Editing a nanobody against the transcriptional regulator MraZ

The target is the transcriptional regulator MraZ from Actinomycetota, possibly just one domain of it.

Target sequence: MARFVGNFEHTLDEKGRLILPSAFRPKLAEGAFITPLDHCLAILPAEEFDRMADRLESQVAAGGVDVNALRHFASQADEVTPDSQGRVRLLPHLRELGGLDRNVIVTGALRRIEIWSPERWNQLGTAGAESLTSAIERGHGLG

Starting nanobody (VHH), numbered sequentially along the chain: EVQLVESGGGLVQAGGSLRLSCVASGIFFVSFIQAWYRQPPGNERDWVATIFSQQPSLADSVKGRFTVSRDNAKNTLYLQMNSLEPEDTATYYCWDFYWDIWGQGTLVTVSS

Folding the sequences together gives this model.
């Protein structure tokens, strides 16, 4: 199972291609999906995408999520494979949804990769790290 | 790890209103699909409302009385509950699809 850690500053080229951190490239060699989120993009290895899709399908079948949410999840994803130089192209509509310009932050989120604008990362990513520290210091971490 | 914290529960008279909040803490909260569930005392957890891409969906039992919304600037999910009935008494939980995590819940008690 793929594991992604680290934080990297990168620049998109004129065609909107992102050179993946070298540590991430082998973990995506068999394909990946780029999925928009509210504030960023996620890059999901194929296995992780399938796991998330299966969970969403189960929730729809149980009546807990509208089928339109499933359609949105599937229709917004873009399947990619890194090229020989370790690049993935971010489609224009995905860059718009992610609020991305030329400068991006590529970060590991354990089973997933996230692509952020630097402004959003500096505001929100820092706050998240502080909250996690506070939760751990309370000494109770039932997952 | 992201944690979800619900608040806004309490005791309310039938016909009253409450607004529940669910605030994400921890790593930057990225949301795609979020939902509210409730668990009445001694019963199974039931779906109440879902929101994705600012599009709400509500269970039939609460349509017209509840609304779900999200403030992306505050990373906060809301459930506005109006015209409350005793059968709305439950512990209310928020759930996030992307992180597959639940909050600890907030108790709502509706008295006659």
């Amino acid at each position: 199972m793929a594991r992604f850690v680290g934080n990297f500053e990168h620049t998109l080229d004129e065609k909107g291609r992102l050179i993946l951190p070298s540590a991430f490239r082998p973990k995506l060699a068999e394909g990946a999906f780029i999925t928009p989120l509210d504030h960023c993009l996620a890059i999901l290895p194929a296995e992780e995408f399938d796991r998330m899709a299966d969970r969403l399908e189960s929730q729809v079948a149980a009546g807990g999520v509208d089928v339109n949410a499933l359609r949105h999840f599937a229709s917004q994803a873009d399947e990619v494979t890194p090229d020989s130089q370790g690049r993935v192209r971010l489609l224009p509509h995905l860059r718009e949804l992610g609020g991305l310009d030329r400068n991006v932050i590529v970060t590991g989120a354990l089973r997933r990769i996230e692509i952020w604008s630097p402004e959003r990362w500096n505001q929100l990513g820092t706050a998240g790290a502080e909250s996690l520290t506070s939760a751990i210091e309370r000494g109770h971490g039932l997952g | 790890e992201v944690q979800l914290v619900e608040s806004g529960g309490g005791l309310v008279q039938a016909g009253g209103s409450l607004r529940l909040s669910c605030v994400a803490s921890g790593i930057f909260f990225v949301s795609f699909i979020q939902a509210w569930y409730r668990q009445p005392p001694g019963n199974e957890r039931d779906w109440v409302a879902t929101i994705f891409s600012q599009q709400p969906s509500l269970a039939d039992s609460v349509k017209g009385r509840f609304t779900v919304s999200r403030d992306n600037a505050k990373n906060t999910l809301y459930l506005q509950m109006n015209s409350l009935e005793p059968e709305d008494t439950a512990t209310y939980y928020c759930w996030d699809f992307y992180w597959d995590i639940w909050g600890q819940g907030t108790l709502v008690t509706v008295s006659s």

Every structure here is computed, and the effect of each edit is judged from a model's assessment of the interface rather than from a measurement.

The first candidate makes the binder edits F28A, S57Y and Y98F, and the result is a large predicted loss. In the starting design, F28 in CDR1 rests on the target's W116, L124 and G125, while S57 in CDR2 just grazes target D66. Y98 in CDR3 lies against the target's L37, M52 and R112, with a backbone hydrogen bond to R112 and a hydrogen bond to E114. The edits remove an aromatic ring, add bulk at the margin and delete a hydroxyl. The variant cannot be placed reliably on the target, so none of them can be singled out.

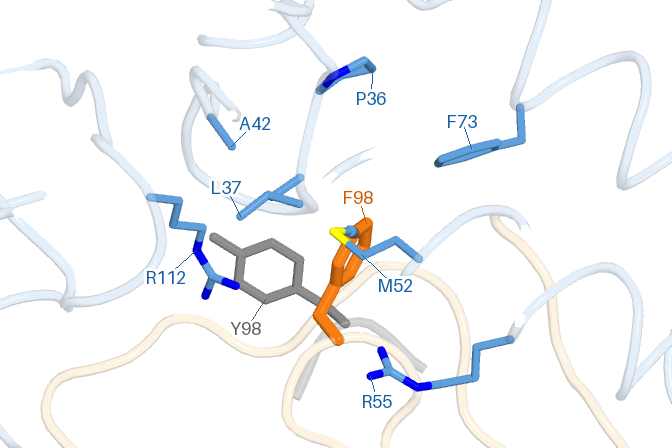
Y98F near target L37, M52 and R112, with the old side chain gray, the new one orange and target residues blue. These views use one predicted model apiece and draw its polar contacts as dashes; only those that persist from model to model count as bonds in the text.

Next come I27D and F52L, which leave the prediction essentially unchanged. In CDR1, I27 only brushes target G128, and the aspartate sits against S131. In CDR2, F52 covers the target's helical N68, A69 and H72, whereas leucine keeps just H72. Binder S53 loses its hydrogen bond to H72 and binder S31 gains one to target D38. A smaller hydrophobic side chain seems tolerable at 52, but the starting sequence remains the best design so far.

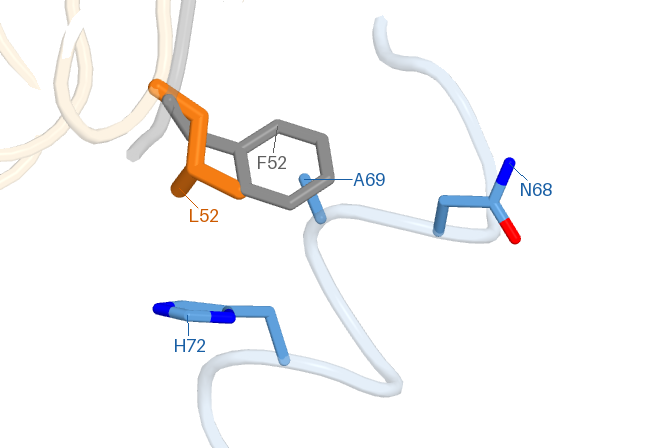
F52L beside target N68, A69 and H72.

Combining F28D, F32A and Y98F brings a large predicted loss. F32, in CDR1, normally packs against the target's H72 and F73, and alanine has little to offer those rings. Aspartate at 28 puts a charge where a ring met W116 and L124. Both are plausible liabilities, though there is no dependable complex to check them against.

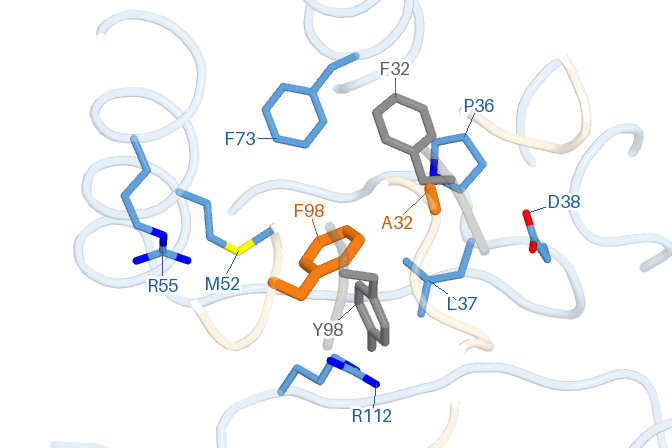
Y98F and F32A, with target residues including L37, M52, F73 and R112.

With G26Q, S31Y and F52Q there is a clear predicted loss. G26 in CDR1 skims the target's G128 and L132, and glutamine there finds no stable partner. Y31 keeps a backbone hydrogen bond to target D38 and adds packing on H72, but Q52 retains only A69 of the patch the phenylalanine covered. Binder I27 picks up target L124, while binder I33 leaves A69, W95 leaves V65 and S53 loses its bond to H72. A polar side chain at 52 may suit this surface poorly, although the other edits could contribute.

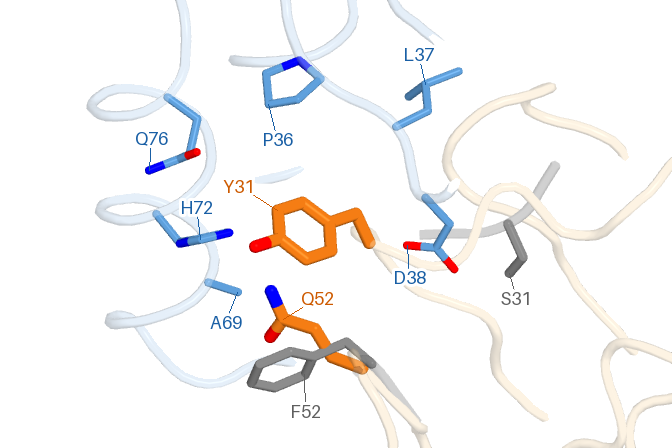
S31Y and F52Q near target D38, A69 and H72, with the old binder laid onto the new pose.

The CDR3 pair Y98F and W99F produces a large predicted loss. W99 makes only glancing contact with the target's R112 and E114, and phenylalanine at 98 lacks the hydroxyl that presumably bonds to E114. The edits look conservative, yet the binder no longer settles into a trustworthy position, and the old contacts do not fully explain why.

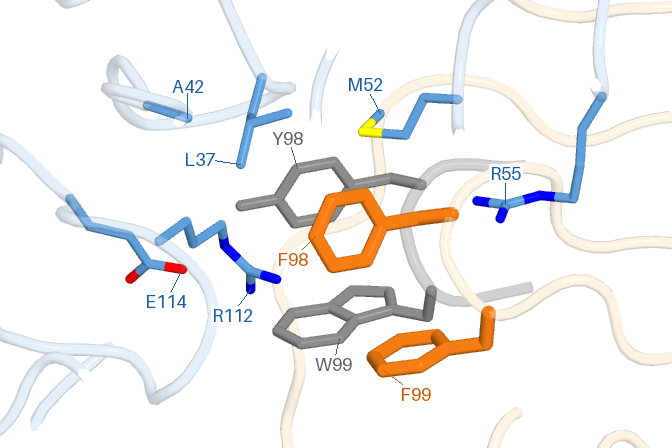
Y98F and W99F near target M52, R112 and E114.

F28L, F32T and T50N together also give a large predicted loss. Leucine keeps position 28 hydrophobic but gives up the flat ring against target W116, and threonine is a small, partly polar substitute for the ring against H72 and F73. T50 in CDR2 hydrogen bonds to the backbone of target G64, and asparagine has a different reach. Without a credible placement, it is unclear which matters most.

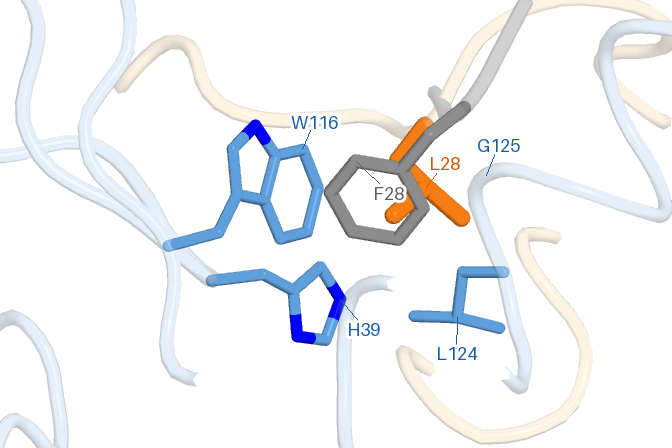
F28L near target W116, L124 and G125, with the variant laid onto the earlier design's pose.

The next candidate changes CDR2 with Q54D and S57Y, at a large predicted loss. Q54 has no lasting target contact and S57 only grazes D66, so little is visibly given up. The added negative charge or the bulky ring might be unwelcome here, but the variant's position is uncertain and the contacts offer no explanation.

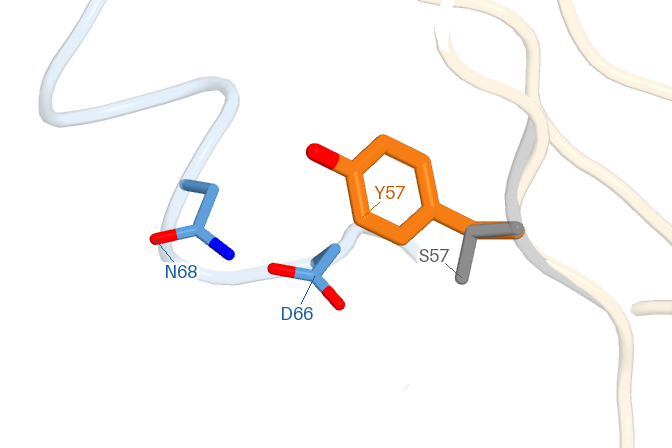
S57Y near target D66 and N68, with the variant laid onto the earlier design's pose.

F28S, F52Y and S57Y come out as a clear predicted loss. Serine at 28 no longer packs on target W116 and merely brushes L124 and G128. Y52 holds only A69, while Y57 now packs on D66. Binder S31 also loses its backbone bond to target D38, F32 comes off H72 and I33 comes off L56. The new tyrosine contact apparently cannot offset the thinner packing across CDR1 and position 52.

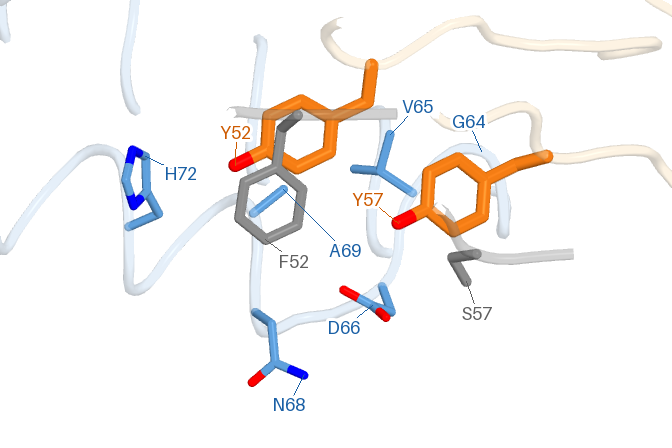
F52Y and S57Y near target D66, N68, A69 and H72.

Trying S57Y with Y98F again gives a large predicted loss, with no convincing arrangement of the complex. This is the first candidate with F28 left intact, so removing that ring is not needed for such a drop. The added bulk near target D66 and the missing hydroxyl near E114 still cannot be told apart.

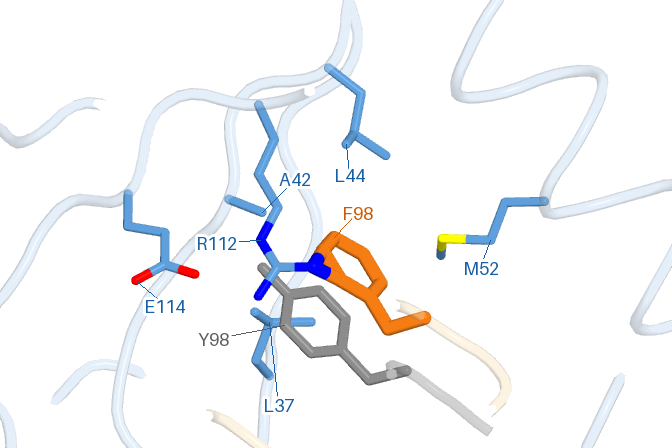
Y98F near target L37, M52, R112 and E114.

Pairing S53L with Y98F makes no appreciable predicted difference. The binder shifts, and position 53 in CDR2 trades its hydrogen bond to target H72 for packing on P36 and L37, nonpolar partners that suit leucine. F98 still lies on L37, M52 and R112 but lacks the bonds to R112 and E114. Binder F52 gains target F73 and leaves N68, F32 leaves H72, and framework Y37 loses its bond to Q59. So the hydroxyl at 98 is not indispensable, perhaps because new packing compensates. Neither edit is kept.

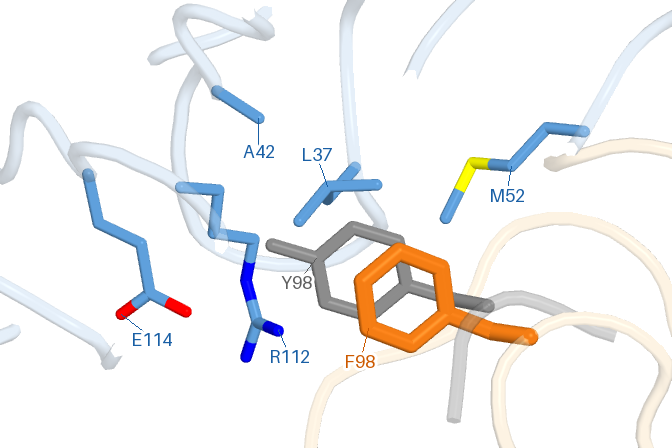
Y98F among target L37, A42, M52, R112 and E114.

A large predicted loss follows from F32R and F52Y. Both original rings touch target H72, with F32 also on F73 and F52 on N68 and A69. Arginine brings a charge into that aromatic cluster and tyrosine adds a hydroxyl. The charge looks the more disruptive, but the complex is too uncertain to confirm it.

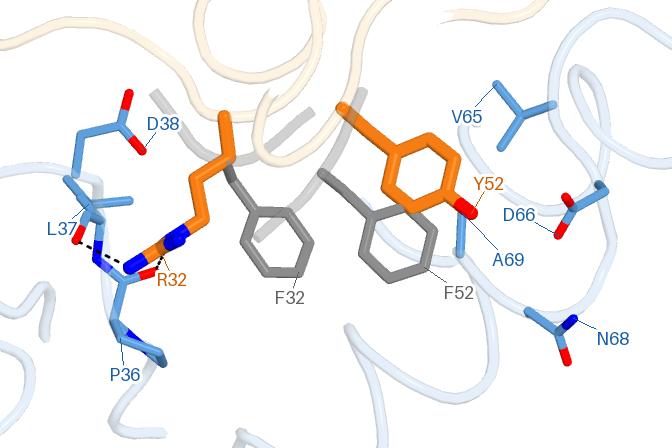
F32R and F52Y, with target residues including L37, D38, N68 and A69.

For F28S, F52Y and Y98F, the outcome is a large predicted loss. The binder gives up its ring against target W116 and L124, gains a hydroxyl beside the helix bearing H72, and loses one near E114. Three separate patches are disturbed at once, and no reliable placement emerges.

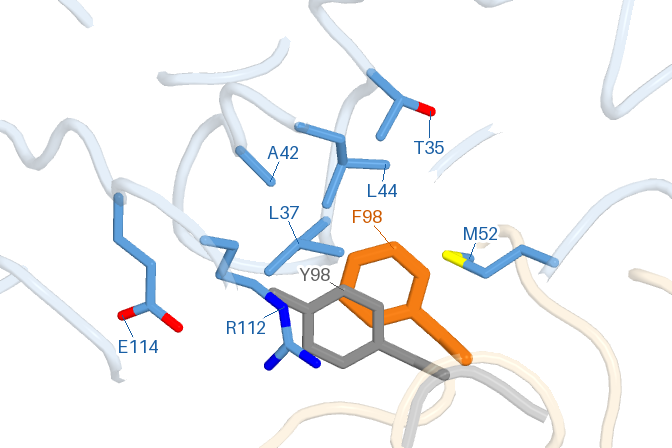
Y98F near target L37, L44, M52, R112 and E114.

F32I with Y98W amounts to a clear predicted loss. Isoleucine is hydrophobic but branched, and may fit the target's H72 and F73 less well than a flat ring. Tryptophan needs more room than tyrosine among L37, M52 and R112. These remain guesses, since the variant's position is poorly defined.

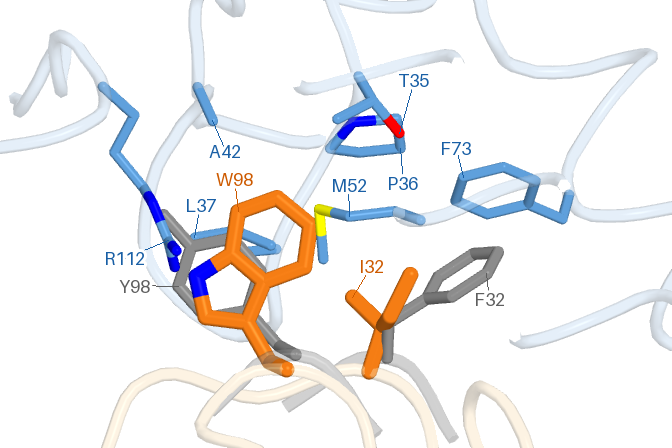
Y98W and F32I near target L37, M52, F73 and R112.

The candidate with F29Y, S53L and S57Y delivers a large predicted gain and becomes the best design so far. The binder shifts on the target. L53 replaces the serine's hydrogen bond to H72 with packing on P36 and H72. Y57, where serine only grazed D66, now lies along D66, N68 and A69 and hydrogen bonds to H72. In CDR1, F29 had brushed target H39, and Y29 has no consistent contact. Binder F28 gains target A109 and L110 and V30 gains H39, while F32 leaves H72, I33 leaves A69 and F52 leaves N68.

One reading is that the two CDR2 edits cooperate, with leucine adding nonpolar contact and tyrosine taking over the bond to H72. That would fit S57Y appearing only in losses while position 53 is serine, and S53L bringing no gain alongside Y98F. A role for F29Y cannot be excluded, and all three edits carry forward.

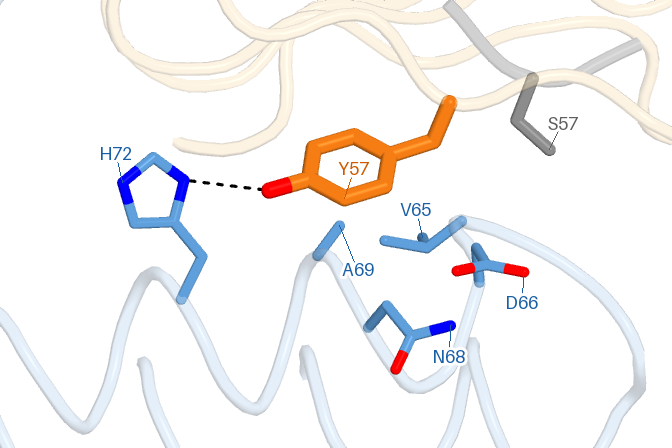
S57Y alongside target D66, N68, A69 and H72.

On this new background, V30L, F52Y and Y98F leave the prediction about level. V30 in CDR1 touches the target's L37, H39, C40 and W116, and leucine keeps only W116. Y52 packs on H72 and F73 just as F52 now does. F98 stays on M52 and R112 but lacks the backbone bond that Y98 now makes to R55. Binder F28 lets go of target A109 and L110, and I33 of F73. Either aromatic seems acceptable at 52 and 98 in this setting, but the edits are not adopted.

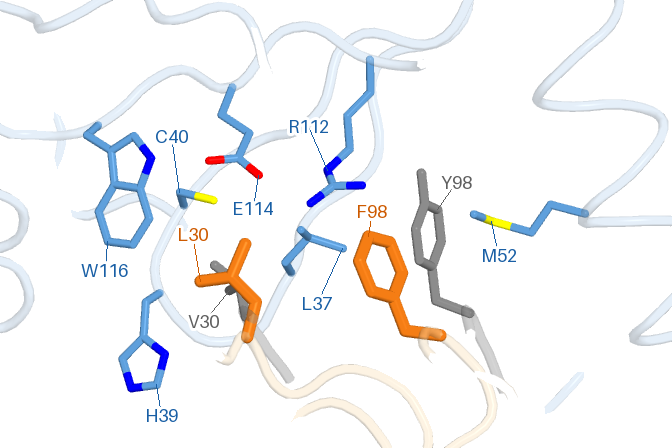
V30L and Y98F near target L37, M52, R112 and W116.

The CDR3 edits F97L and W99F yield a clear predicted gain, making this the best design so far. L97 preserves the phenylalanine's packing on the target's helical M52, R55 and L56, along with its backbone bond to R55. W99 had no settled contact, and F99 only brushes R111. The notable change is at binder F32, which gains the target's A42, L44 and R112, while F28 loses A109 and L110 and V30 loses H39. Smaller CDR3 side chains may let F32 seat more deeply. Both edits are kept, though neither is isolated, and W99F was part of a loss on the starting background.

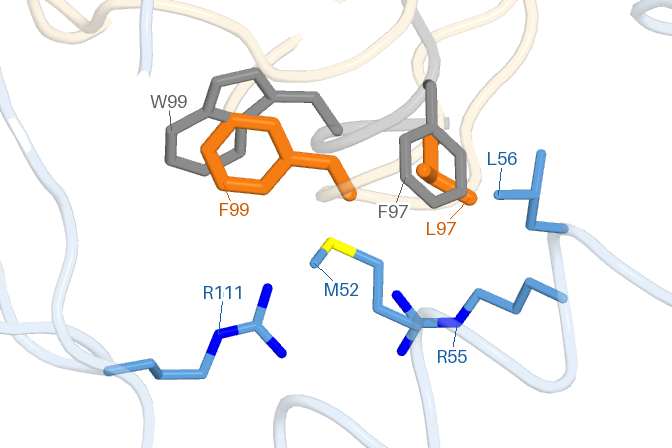
F97L and W99F near target M52, R55, L56 and R111.

Introducing S31G and F32K causes a large predicted loss, and the binder can no longer be placed with confidence. S31 only skims target L37, but F32 is by now surrounded by T35, L37, A42, L44, M52, F73 and R112. Lysine would bury a positive charge in a mostly nonpolar pocket next to an arginine. That is the likelier cause, although glycine could also loosen CDR1.

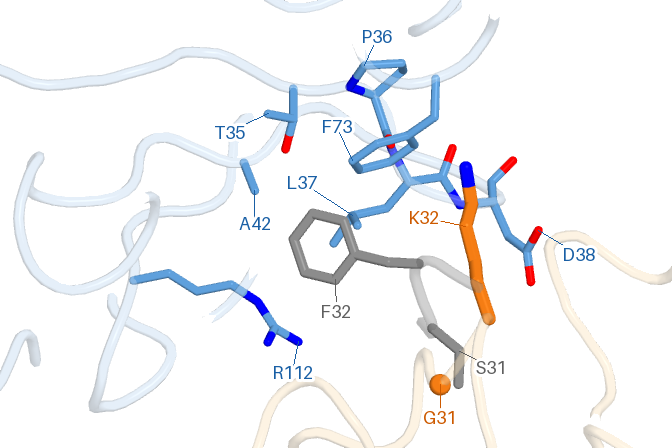
F32K and S31G near target L37, A42, F73 and R112.

With V30L and Q54S, the prediction hardly moves. L30 matches the valine's current contacts, packing on target L37 and W116 and bonding through its backbone to R112. Q54 now packs against and hydrogen bonds to target D38, which the shorter serine only just reaches, and binder F32 loses R112. The bond from position 54 therefore seems dispensable here. These edits are not kept.

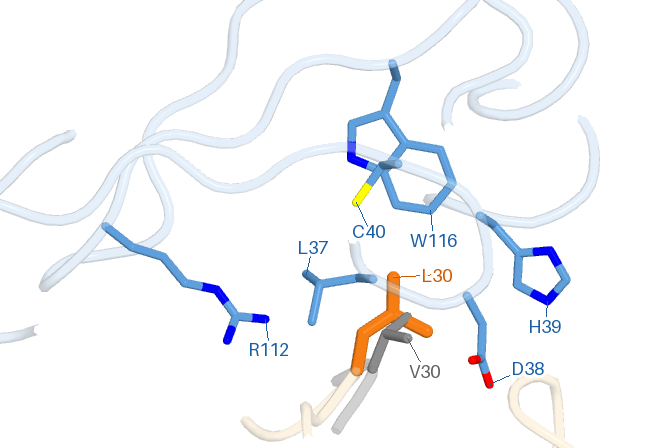
V30L near target L37, R112 and W116.

The best design overall carries F29Y, S53L, S57Y, F97L and W99F. It shows a large predicted gain over the start, and its interface is modelled with confidence.

Final sequence: EVQLVESGGGLVQAGGSLRLSCVASGIFYVSFIQAWYRQPPGNERDWVATIFLQQPYLADSVKGRFTVSRDNAKNTLYLQMNSLEPEDTATYYCWDLYFDIWGQGTLVTVSS

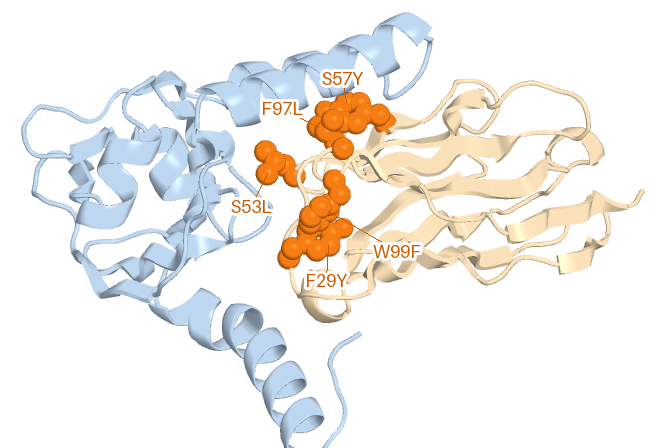
The whole final complex, with the target pale blue, the binder pale orange and the side chains that differ from the start as orange spheres.

For this target, the predictions favor a phenylalanine at binder position 32, filling the pocket around the target's L37, A42, L44, M52 and F73. Every candidate that puts a small, branched or charged residue there is a predicted loss, though always alongside other edits. The same pattern argues for keeping F28, even though it is not among the main contacts of the final model. Valine or leucine serves at 30, against target L37 and W116.

In CDR2, the favored arrangement surrounds target H72 with a hydrophobic or aromatic residue at 52, leucine at 53 and a hydrogen-bonding tyrosine at 57. The last two are best taken together, since Y57 without L53 appears only in predicted losses.

In CDR3, the predictions favor leucine at 97 against target M52, R55 and L56, paired with phenylalanine at 99. Tyrosine is the safer choice at 98, against M52 and R112, because phenylalanine is tolerated only in the candidates that also have L53. The modelled interface also includes binder D100's salt bridge to target R55, I33 against L56 and F73, N72 at D38 and H39, and Y37, W47, T50 and W95 around the target's Q59 and G64 to D66 loop. These have little or no testing, so they are sensible to leave in place. Above all, the predictions argue against putting charged or much smaller side chains in place of the CDR1 rings at 28 and 32.